# Designing a minibinder against a retrotransposon gag family protein

The surface that the binder covers on this retrotransposon gag family protein is built mostly from helices, with some loop residues alongside. The binder is a helical miniprotein of 80 residues, and every mutation is made in its chain. Structures and outcomes alike are computed rather than measured, with each effect resting on a prediction model's score for the interface.

Target sequence: MEEWIRTFDKLLNAVNCPADQRVSSAVYYLTKAADNWWSTAGPDLLQNPDFGWEEFKEELRGQFYTERIKGIKCEEFLRLKQKGATVQDYYDQYVELMRFAQDIVPDEASKARRFVRGLDWNVRGAIAPFMCTTLKEAYDRAS

Starting binder sequence: SNEEKIKEMLWKLIIAVQALIFIYEMEKDRGPDVDKIREDIDTNRKELKDLKKQVPEDDKTKRDVIDELLKMLDKLEKEL

Backbone model:
Amino acid sequence: MEEWIRTFDKLLNAVNCPADQRVSSAVYYLTKAADNWWSTAGPDLLQNPDFGWEEFKEELRGQFYTERIKGIKCEEFLRLKQKGATVQDYYDQYVELMRFAQDIVPDEASKARRFVRGLDWNVRGAIAPFMCTTLKEAYDRAS
Amino acid sequence: SNEEKIKEMLWKLIIAVQALIFIYEMEKDRGPDVDKIREDIDTNRKELKDLKKQVPEDDKTKRDVIDELLKMLDKLEKEL
């Protein structure tokens, strides 16, 4: 990420891009391509008359870091199993990580199904017949 | 002037290429739209090559920037 920002600055400086036009041009291209995260925050930031190129670069750093952390946490969620932990410890980790994987567990039923599949097989066998439809129900029965 | 138009076209292409790389980095772990990214690579490569023909041969700075952007697109394409 730091190298990407450095390259951006280097190239724009080499062609003498005016500092007062860098933000508006970059917002145009990023808004077209990155509607999910920038289009929500961008309008509020642009209302600040002190929001310039340095502030814009800091915002991009923050977004890139945030997306990297989400990816790491999503991978942890995909690997999460009980593996001998207490049901409560497993549940606490599951709740913590599942917010980074909303596309994998978009509703309570999917949250419950994946939670049950991650239980140790003796616990899973005991509660699978109940066909739990919420995460809370699955946790209560497993504990 | 013609030089001013070339400069403006080049800085817009810098931003376009950098935005494309940024989008790939944000999406690569969640399934990037490879077909769209490849189409945008091809478009930007064509525009960079056409612009390079308009840049005077003794303007090494602008020509080096164009060549670097083309290398950046080649690298992105290999990662797809």

Each candidate is built from, and compared with, the working design, meaning the best design so far. At first this is the starting binder, which cannot be placed reliably on the target.

## The binder's first helix and the loop beyond it

The first candidate changes lysine 7 to glutamine and glutamate 68 to lysine, and predicted affinity is about the same. Binder Gln7 hydrogen bonds to the backbone of target Val15, while binder Lys68 only grazes target Leu11. The starting binder remains the working design.

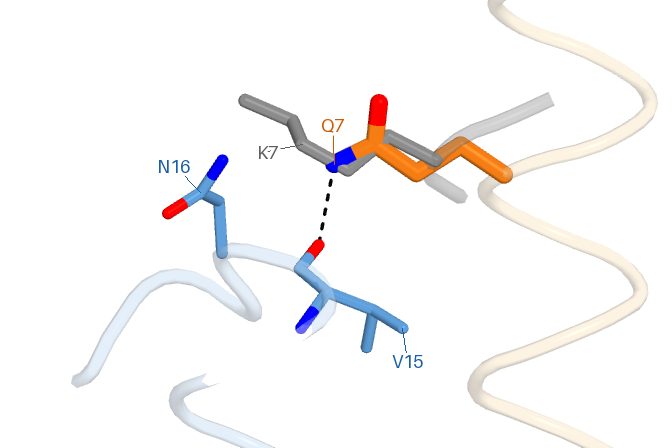
Lysine 7 to glutamine beside target Val15 and Asn16, with the old side chain gray, the new one orange and target residues blue. These views use one predicted model apiece and draw its polar contacts as dashes; the text follows the consensus of the predictions, so the two can differ.

Lysine 7 to alanine with arginine 30 to isoleucine also leaves the score essentially level. Binder Ala7 brushes target Val15, and binder Ile30, in a loop, just reaches target Gly71. Such glancing contacts probably bury little surface, and neither mutation is kept.

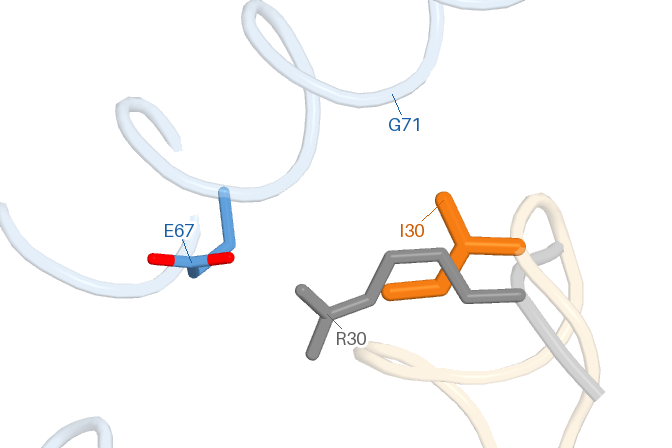
Arginine 30 to isoleucine, near target Glu67 and Gly71.

Changing phenylalanine 22 to leucine and methionine 26 to phenylalanine makes no appreciable difference to predicted affinity. Both swap one hydrophobic side chain for another on the first helix. The binder's placement stays uncertain, leaving no contacts to interpret.

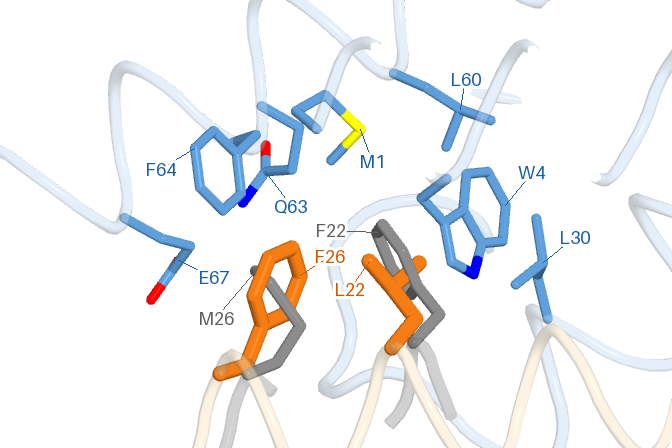
Phenylalanine 22 to leucine and methionine 26 to phenylalanine, with target Trp4, Leu60, Phe64 and Glu67.

With lysine 7 to arginine and alanine 19 to phenylalanine, predicted affinity is far higher. The binder now has a defined position, with its Phe19 among target Trp4, Phe8, Ala26, Tyr29, Leu30, Phe56 and Leu60. Binder Arg7 lies against target Val15 and hydrogen bonds to the backbone of target Asn16. The ring plausibly fills a hydrophobic pocket that alanine's methyl group cannot, although the two contributions are not separated. Both mutations enter the working design.

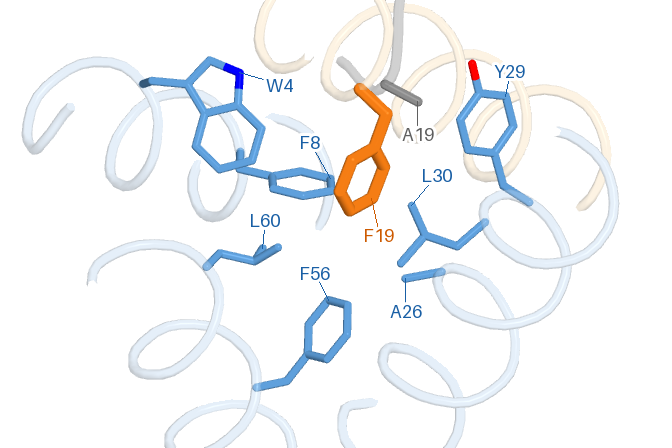
Alanine 19 to phenylalanine, among target Trp4, Phe8, Tyr29, Leu30, Phe56 and Leu60.

A candidate carrying arginine 7 to leucine and isoleucine 15 to threonine is inferior by the score. Leucine's side chain cannot donate the hydrogen bond to target Asn16. Binder Thr15 still meets target Phe8, Ser25, Ala26 and Tyr29, but offers this mostly nonpolar patch a smaller, more polar group. Binder Ile14 and Thr61 also lose contact with target Val15 and Ala14, respectively, so the cost may be distributed.

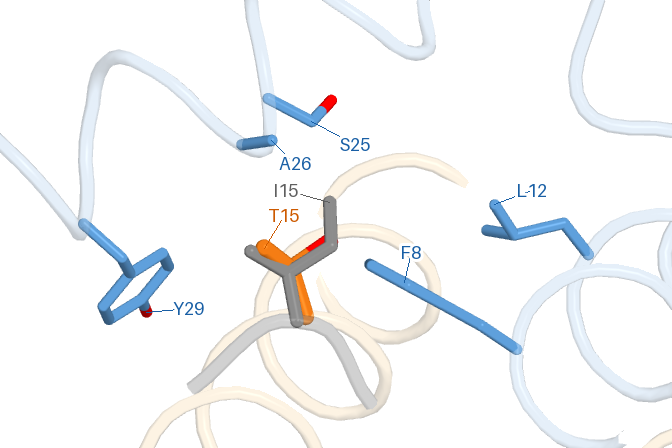
Isoleucine 15 to threonine, with target Phe8, Ser25, Ala26 and Tyr29.

Phenylalanine 22 to glutamate with arginine 30 to lysine gives much lower predicted affinity. In the working design, Phe22 nestles against target Met1, Trp4, Leu60 and Phe64, and Arg30 forms a salt bridge with target Glu67. The candidate has no dependable placement. Lysine preserves the positive charge, so a carboxylate among hydrophobic residues seems the likelier problem.

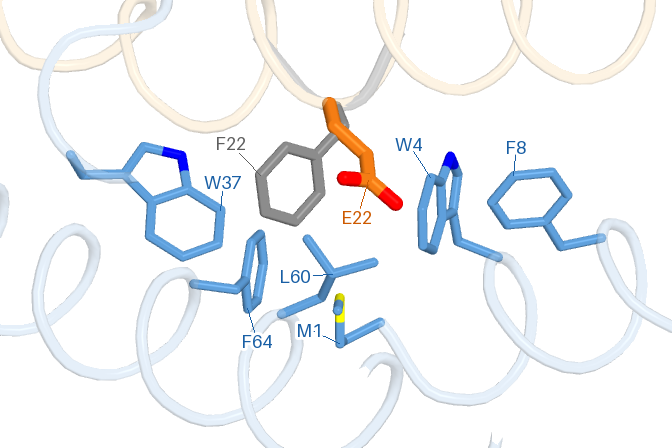
Phenylalanine 22 to glutamate, laid onto the earlier design's pose near target Met1, Trp4, Leu60 and Phe64.

## The target's N-terminal helix and adjoining loop

Tryptophan 11 to isoleucine, together with lysine 71 to threonine, is superior by the score. Binder Trp11 rests on target Cys17 and Pro18 and hydrogen bonds to target Ser25, whereas its replacement sits against target Val15 and Cys17. A compact side chain may suit this loop better. Binder position 71, on the third helix, makes no lasting target contact in either form, but binder Glu68 gains a salt bridge with target Lys10. Both mutations are carried forward.

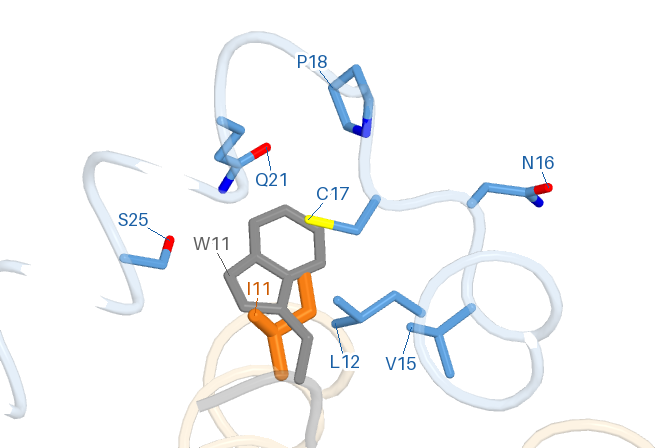
Tryptophan 11 to isoleucine, beside target Val15, Cys17, Pro18 and Ser25.

After glutamine 18 to lysine and arginine 30 to aspartate, predicted affinity is lower. Binder Lys18 preserves glutamine's contacts with target Trp4 and Phe8 and adds a hydrogen bond to target Thr7. Binder Asp30, however, gives up the salt bridge with target Glu67 and lies near the similarly charged target Asp103. The charge reversal may outweigh the added bond.

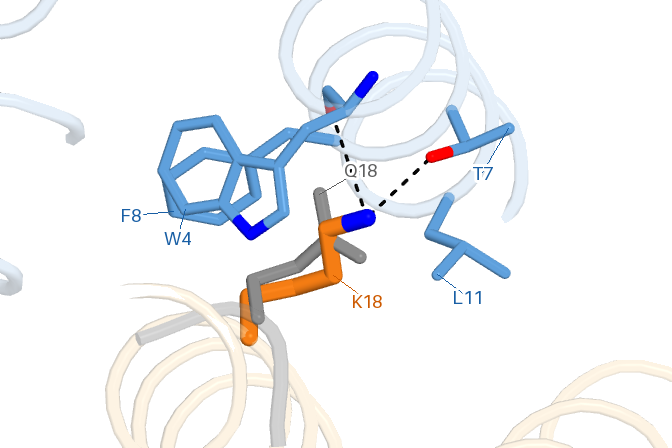
Glutamine 18 to lysine, with target Trp4, Thr7, Phe8 and Leu11.

Glutamate 68 to asparagine plus leucine 69 to histidine is far inferior by the score. Beforehand, binder Glu68 pairs with target Lys10 and leans on target Leu11, which binder Leu69 only skims. Afterward, the binder's position is uncertain. Neutral asparagine cannot form the salt bridge, and histidine might disturb the packing of the binder's own helices.

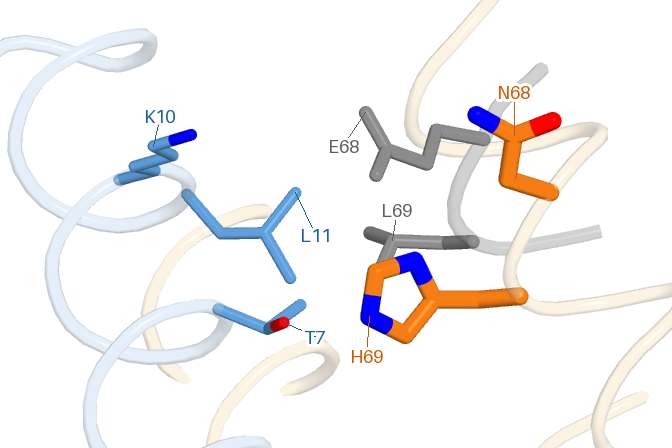
Glutamate 68 to asparagine and leucine 69 to histidine, near target Thr7, Lys10 and Leu11.

The next candidate changes glutamine 18 to asparagine and isoleucine 21 to phenylalanine, and its predicted affinity is much lower. Binder Asn18 stays against target Trp4 and Phe8 and keeps the hydrogen bond from its own backbone, but loses the one to the backbone of Trp4. Being a carbon shorter, it probably cannot reach. Binder Phe21 also makes less contact with target Trp4 than isoleucine does, despite its size.

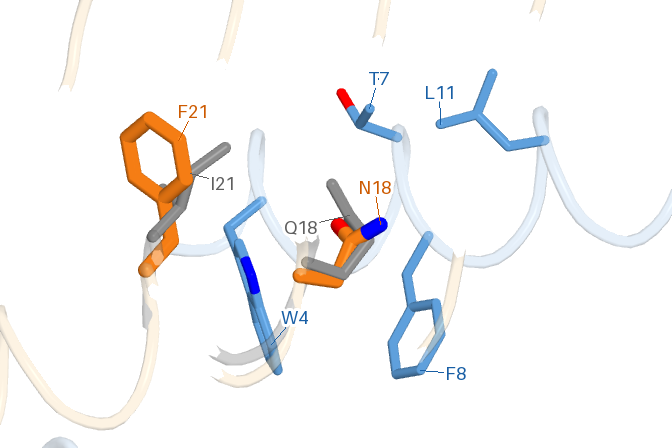
Glutamine 18 to asparagine and isoleucine 21 to phenylalanine, beside target Trp4 and Phe8.

## The first helix against the target's nonpolar side chains

Isoleucine 14 to glutamate with glutamate 25 to alanine makes the design far inferior by the score. In the working design, Ile14 fits among target Phe8, Leu11, Leu12 and Val15, while Glu25 lies against target Phe64. No reliable complex emerges for the candidate. Burying a charge at binder position 14 is a likely cost, though shortening residue 25 may contribute.

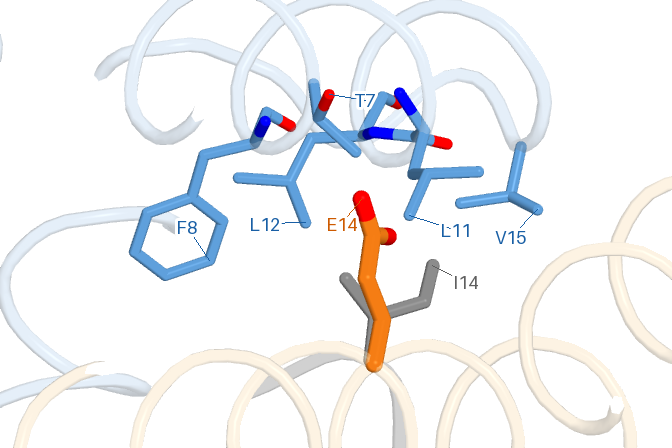
Isoleucine 14 to glutamate, overlaid on the earlier design's pose with target Phe8, Leu11, Leu12 and Val15.

For phenylalanine 22 to methionine and methionine 26 to glutamate, predicted affinity is far lower. Binder Met22 retains target Trp4 but loses target Met1, Leu60 and Phe64, suggesting that a flexible chain substitutes poorly for a broad ring. Binder Glu26 still contacts target Phe64 and Glu67, but now brings a negative charge near another.

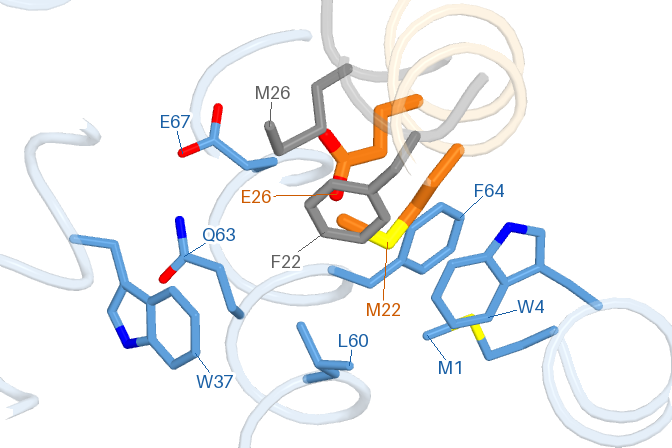
Phenylalanine 22 to methionine and methionine 26 to glutamate, with target Met1, Trp4, Leu60, Phe64 and Glu67.

## The surface around target Leu11 and Val15

Valine 65 to glutamine combined with glutamate 68 to aspartate is inferior by the score. On the binder's third helix, Val65 sits against target Leu11 and Val15, whereas glutamine only brushes target Ala14 and Val15. Binder Asp68 keeps its charge but loses both the salt bridge to target Lys10 and the contact with Leu11. Reach appears to matter here as well as charge.

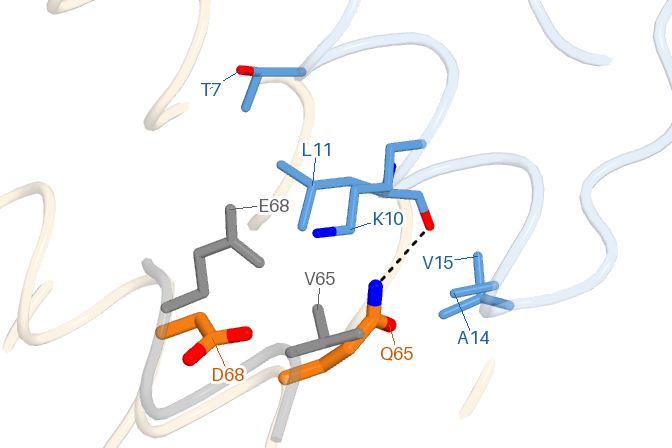
Valine 65 to glutamine and glutamate 68 to aspartate, near target Lys10, Leu11, Ala14 and Val15.

Mutating arginine 7 to asparagine and isoleucine 11 to arginine lowers predicted affinity. The short binder Asn7 lacks the hydrogen bond to the backbone of target Asn16. Binder Arg11 keeps target Cys17 and hydrogen bonds to target Gln21, but leaves target Val15. The new polar contact apparently fails to repay these losses.

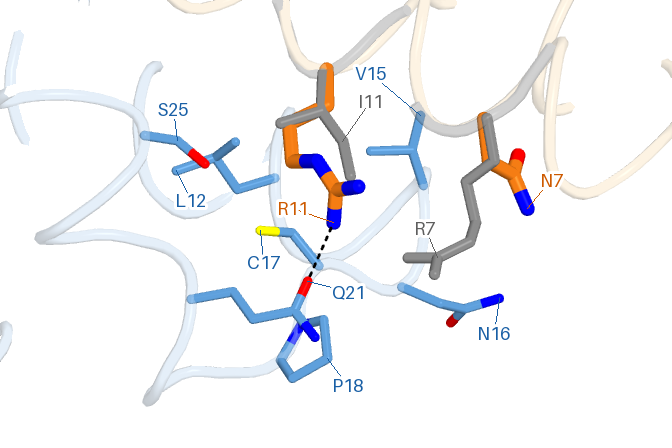
Arginine 7 to asparagine and isoleucine 11 to arginine, with target Val15, Asn16, Cys17 and Gln21.

A candidate with isoleucine 14 to tryptophan and isoleucine 15 to glutamate is greatly inferior by the score. Both isoleucines contact target Phe8, and without them the binder cannot be positioned with confidence. Tryptophan may be too bulky beside target Leu11 and Leu12, while glutamate would bring a charge against target Ala26 and Tyr29. Either could be responsible.

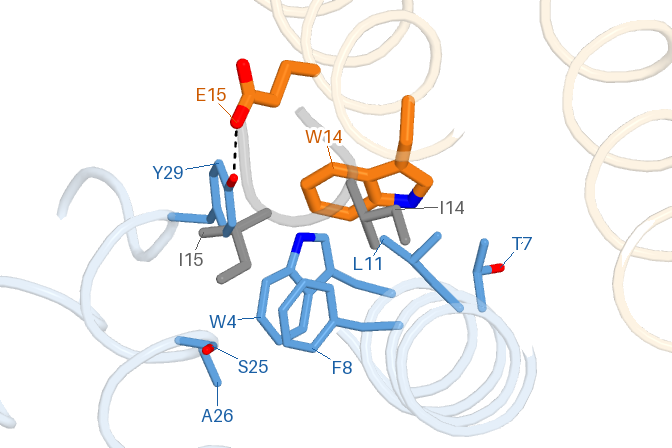
Isoleucine 14 to tryptophan and isoleucine 15 to glutamate, among target Phe8, Leu11, Ala26 and Tyr29.

When isoleucine 11 to arginine is paired with glutamine 18 to asparagine, predicted affinity is much lower. Binder Arg11 again trades target Val15 for Gln21, and binder Asn18 again misses the backbone of target Trp4. The unchanged binder Arg7 also loses its bond to target Asn16. Both candidates containing Asn18 fall steeply, which suggests that side-chain length matters here, although neither isolates that mutation.

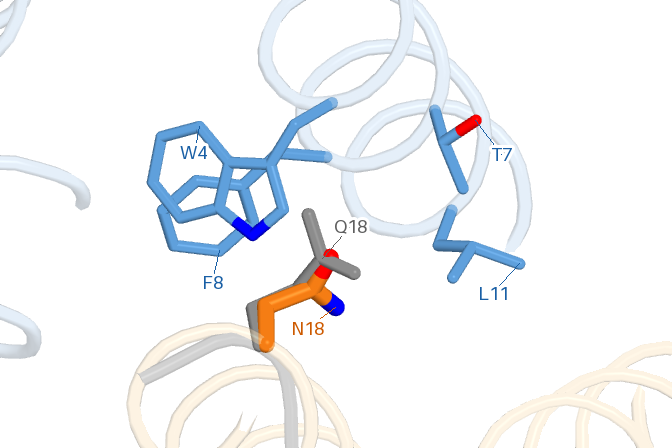
Glutamine 18 to asparagine, beside target Trp4, Thr7, Phe8 and Leu11.

## The rim and center of the interface

Methionine 26 to alanine with lysine 78 to alanine leaves predicted affinity about where it is. Binder Ala26 still touches target Phe64 and Glu67, so methionine's length seems dispensable. Binder position 78 has no persistent target contact before or after. The working design stays as it is.

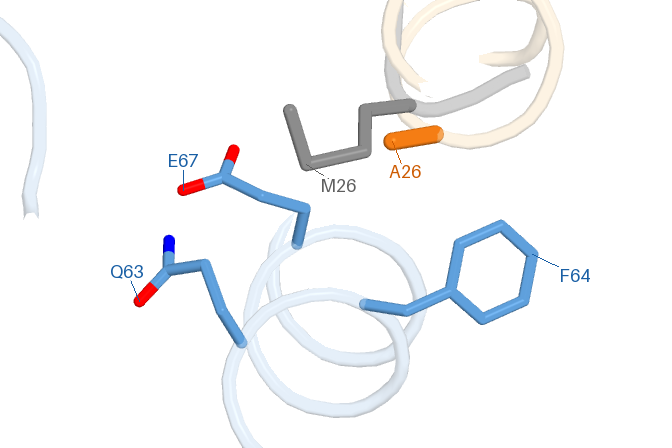
Methionine 26 to alanine, near target Gln63, Phe64 and Glu67.

Isoleucine 14 to lysine and glutamate 68 to glutamine yield a candidate far inferior by the score, with no trustworthy placement. Lysine would put a charge among target Phe8, Leu11, Leu12 and Val15, and glutamine removes the charge that pairs with target Lys10. Every replacement of binder Ile14 accompanies a large decline, though always alongside a second mutation.

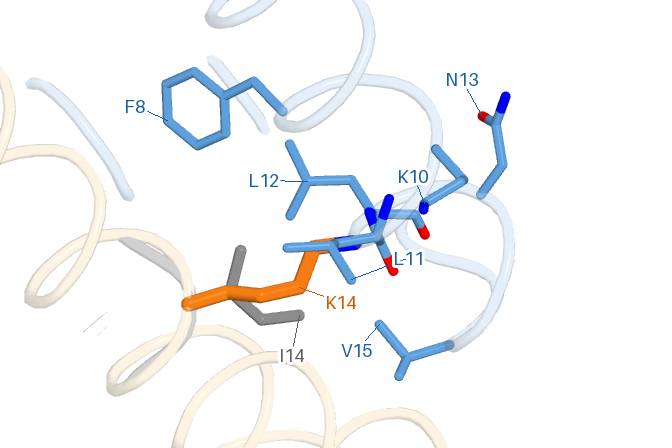
Isoleucine 14 to lysine, superimposed on the earlier design's pose with target Phe8, Leu11, Leu12 and Val15.

With isoleucine 23 to phenylalanine and glutamate 27 to arginine, predicted affinity is higher. Neither original residue, both on the binder's first helix, engages the target consistently. Binder Phe23 now lies against target Leu30 and Asp35, and binder Arg27 forms a salt bridge with that same aspartate. The larger ring and complementary charge appear to extend the interface, though their shares are unknown. Both are kept.

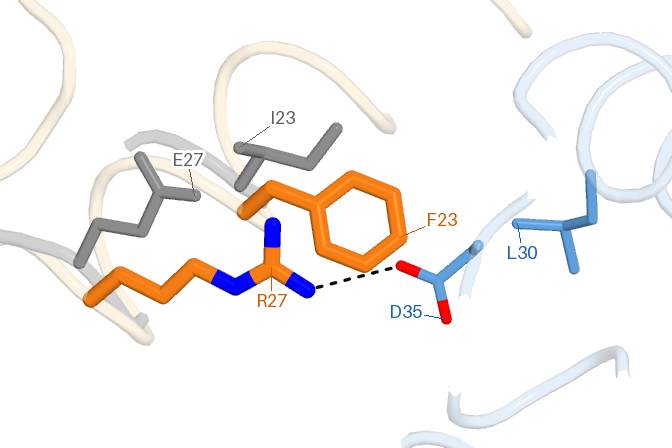
Isoleucine 23 to phenylalanine and glutamate 27 to arginine, with target Leu30 and Asp35.

## The interface as a whole

This last candidate is the best design overall, far superior to the start by the score and with a confidently predicted interface. Its new residues are Arg7, Ile11, Phe19, Phe23, Arg27 and Thr71.

Final binder sequence: SNEEKIREMLIKLIIAVQFLIFFYEMRKDRGPDVDKIREDIDTNRKELKDLKKQVPEDDKTKRDVIDELLTMLDKLEKEL

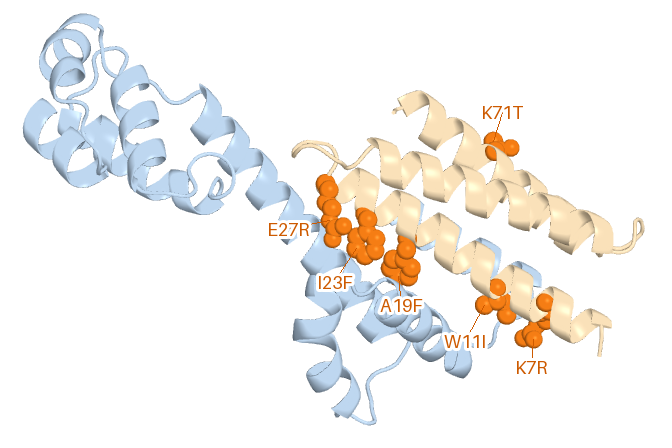
The final complex, with the target pale blue, the binder pale orange and side chains that differ from the start as orange spheres.

The predictions favor a hydrophobic face on the binder's first helix. Phe19 occupies the pocket lined by target Phe8, Tyr29, Phe56 and Leu60, and binder Phe22 spans target Trp4 and Phe64. Isoleucines suit binder positions 11, 14 and 15, while Val65 on the third helix covers target Leu11 and Val15.

Around this core, they favor polar side chains long enough to reach their partners. Binder Arg7 and Gln18 hydrogen bond to the target's backbone, and binder Arg27, Arg30 and Glu68 pair with target Asp35, Glu67 and Lys10, respectively. A ring at binder position 23 adds contact with target Leu30, whereas binder positions 26, 71 and 78 appear to tolerate smaller side chains.

Because the mutations come in pairs, each single-position rule is an inference. With that caution, the predictions argue against charges at binder positions 14, 15 and 22, extra bulk at 14, loss of the ring at 22, shorter side chains at 7, 18 and 68, and removing or reversing the charges that form salt bridges.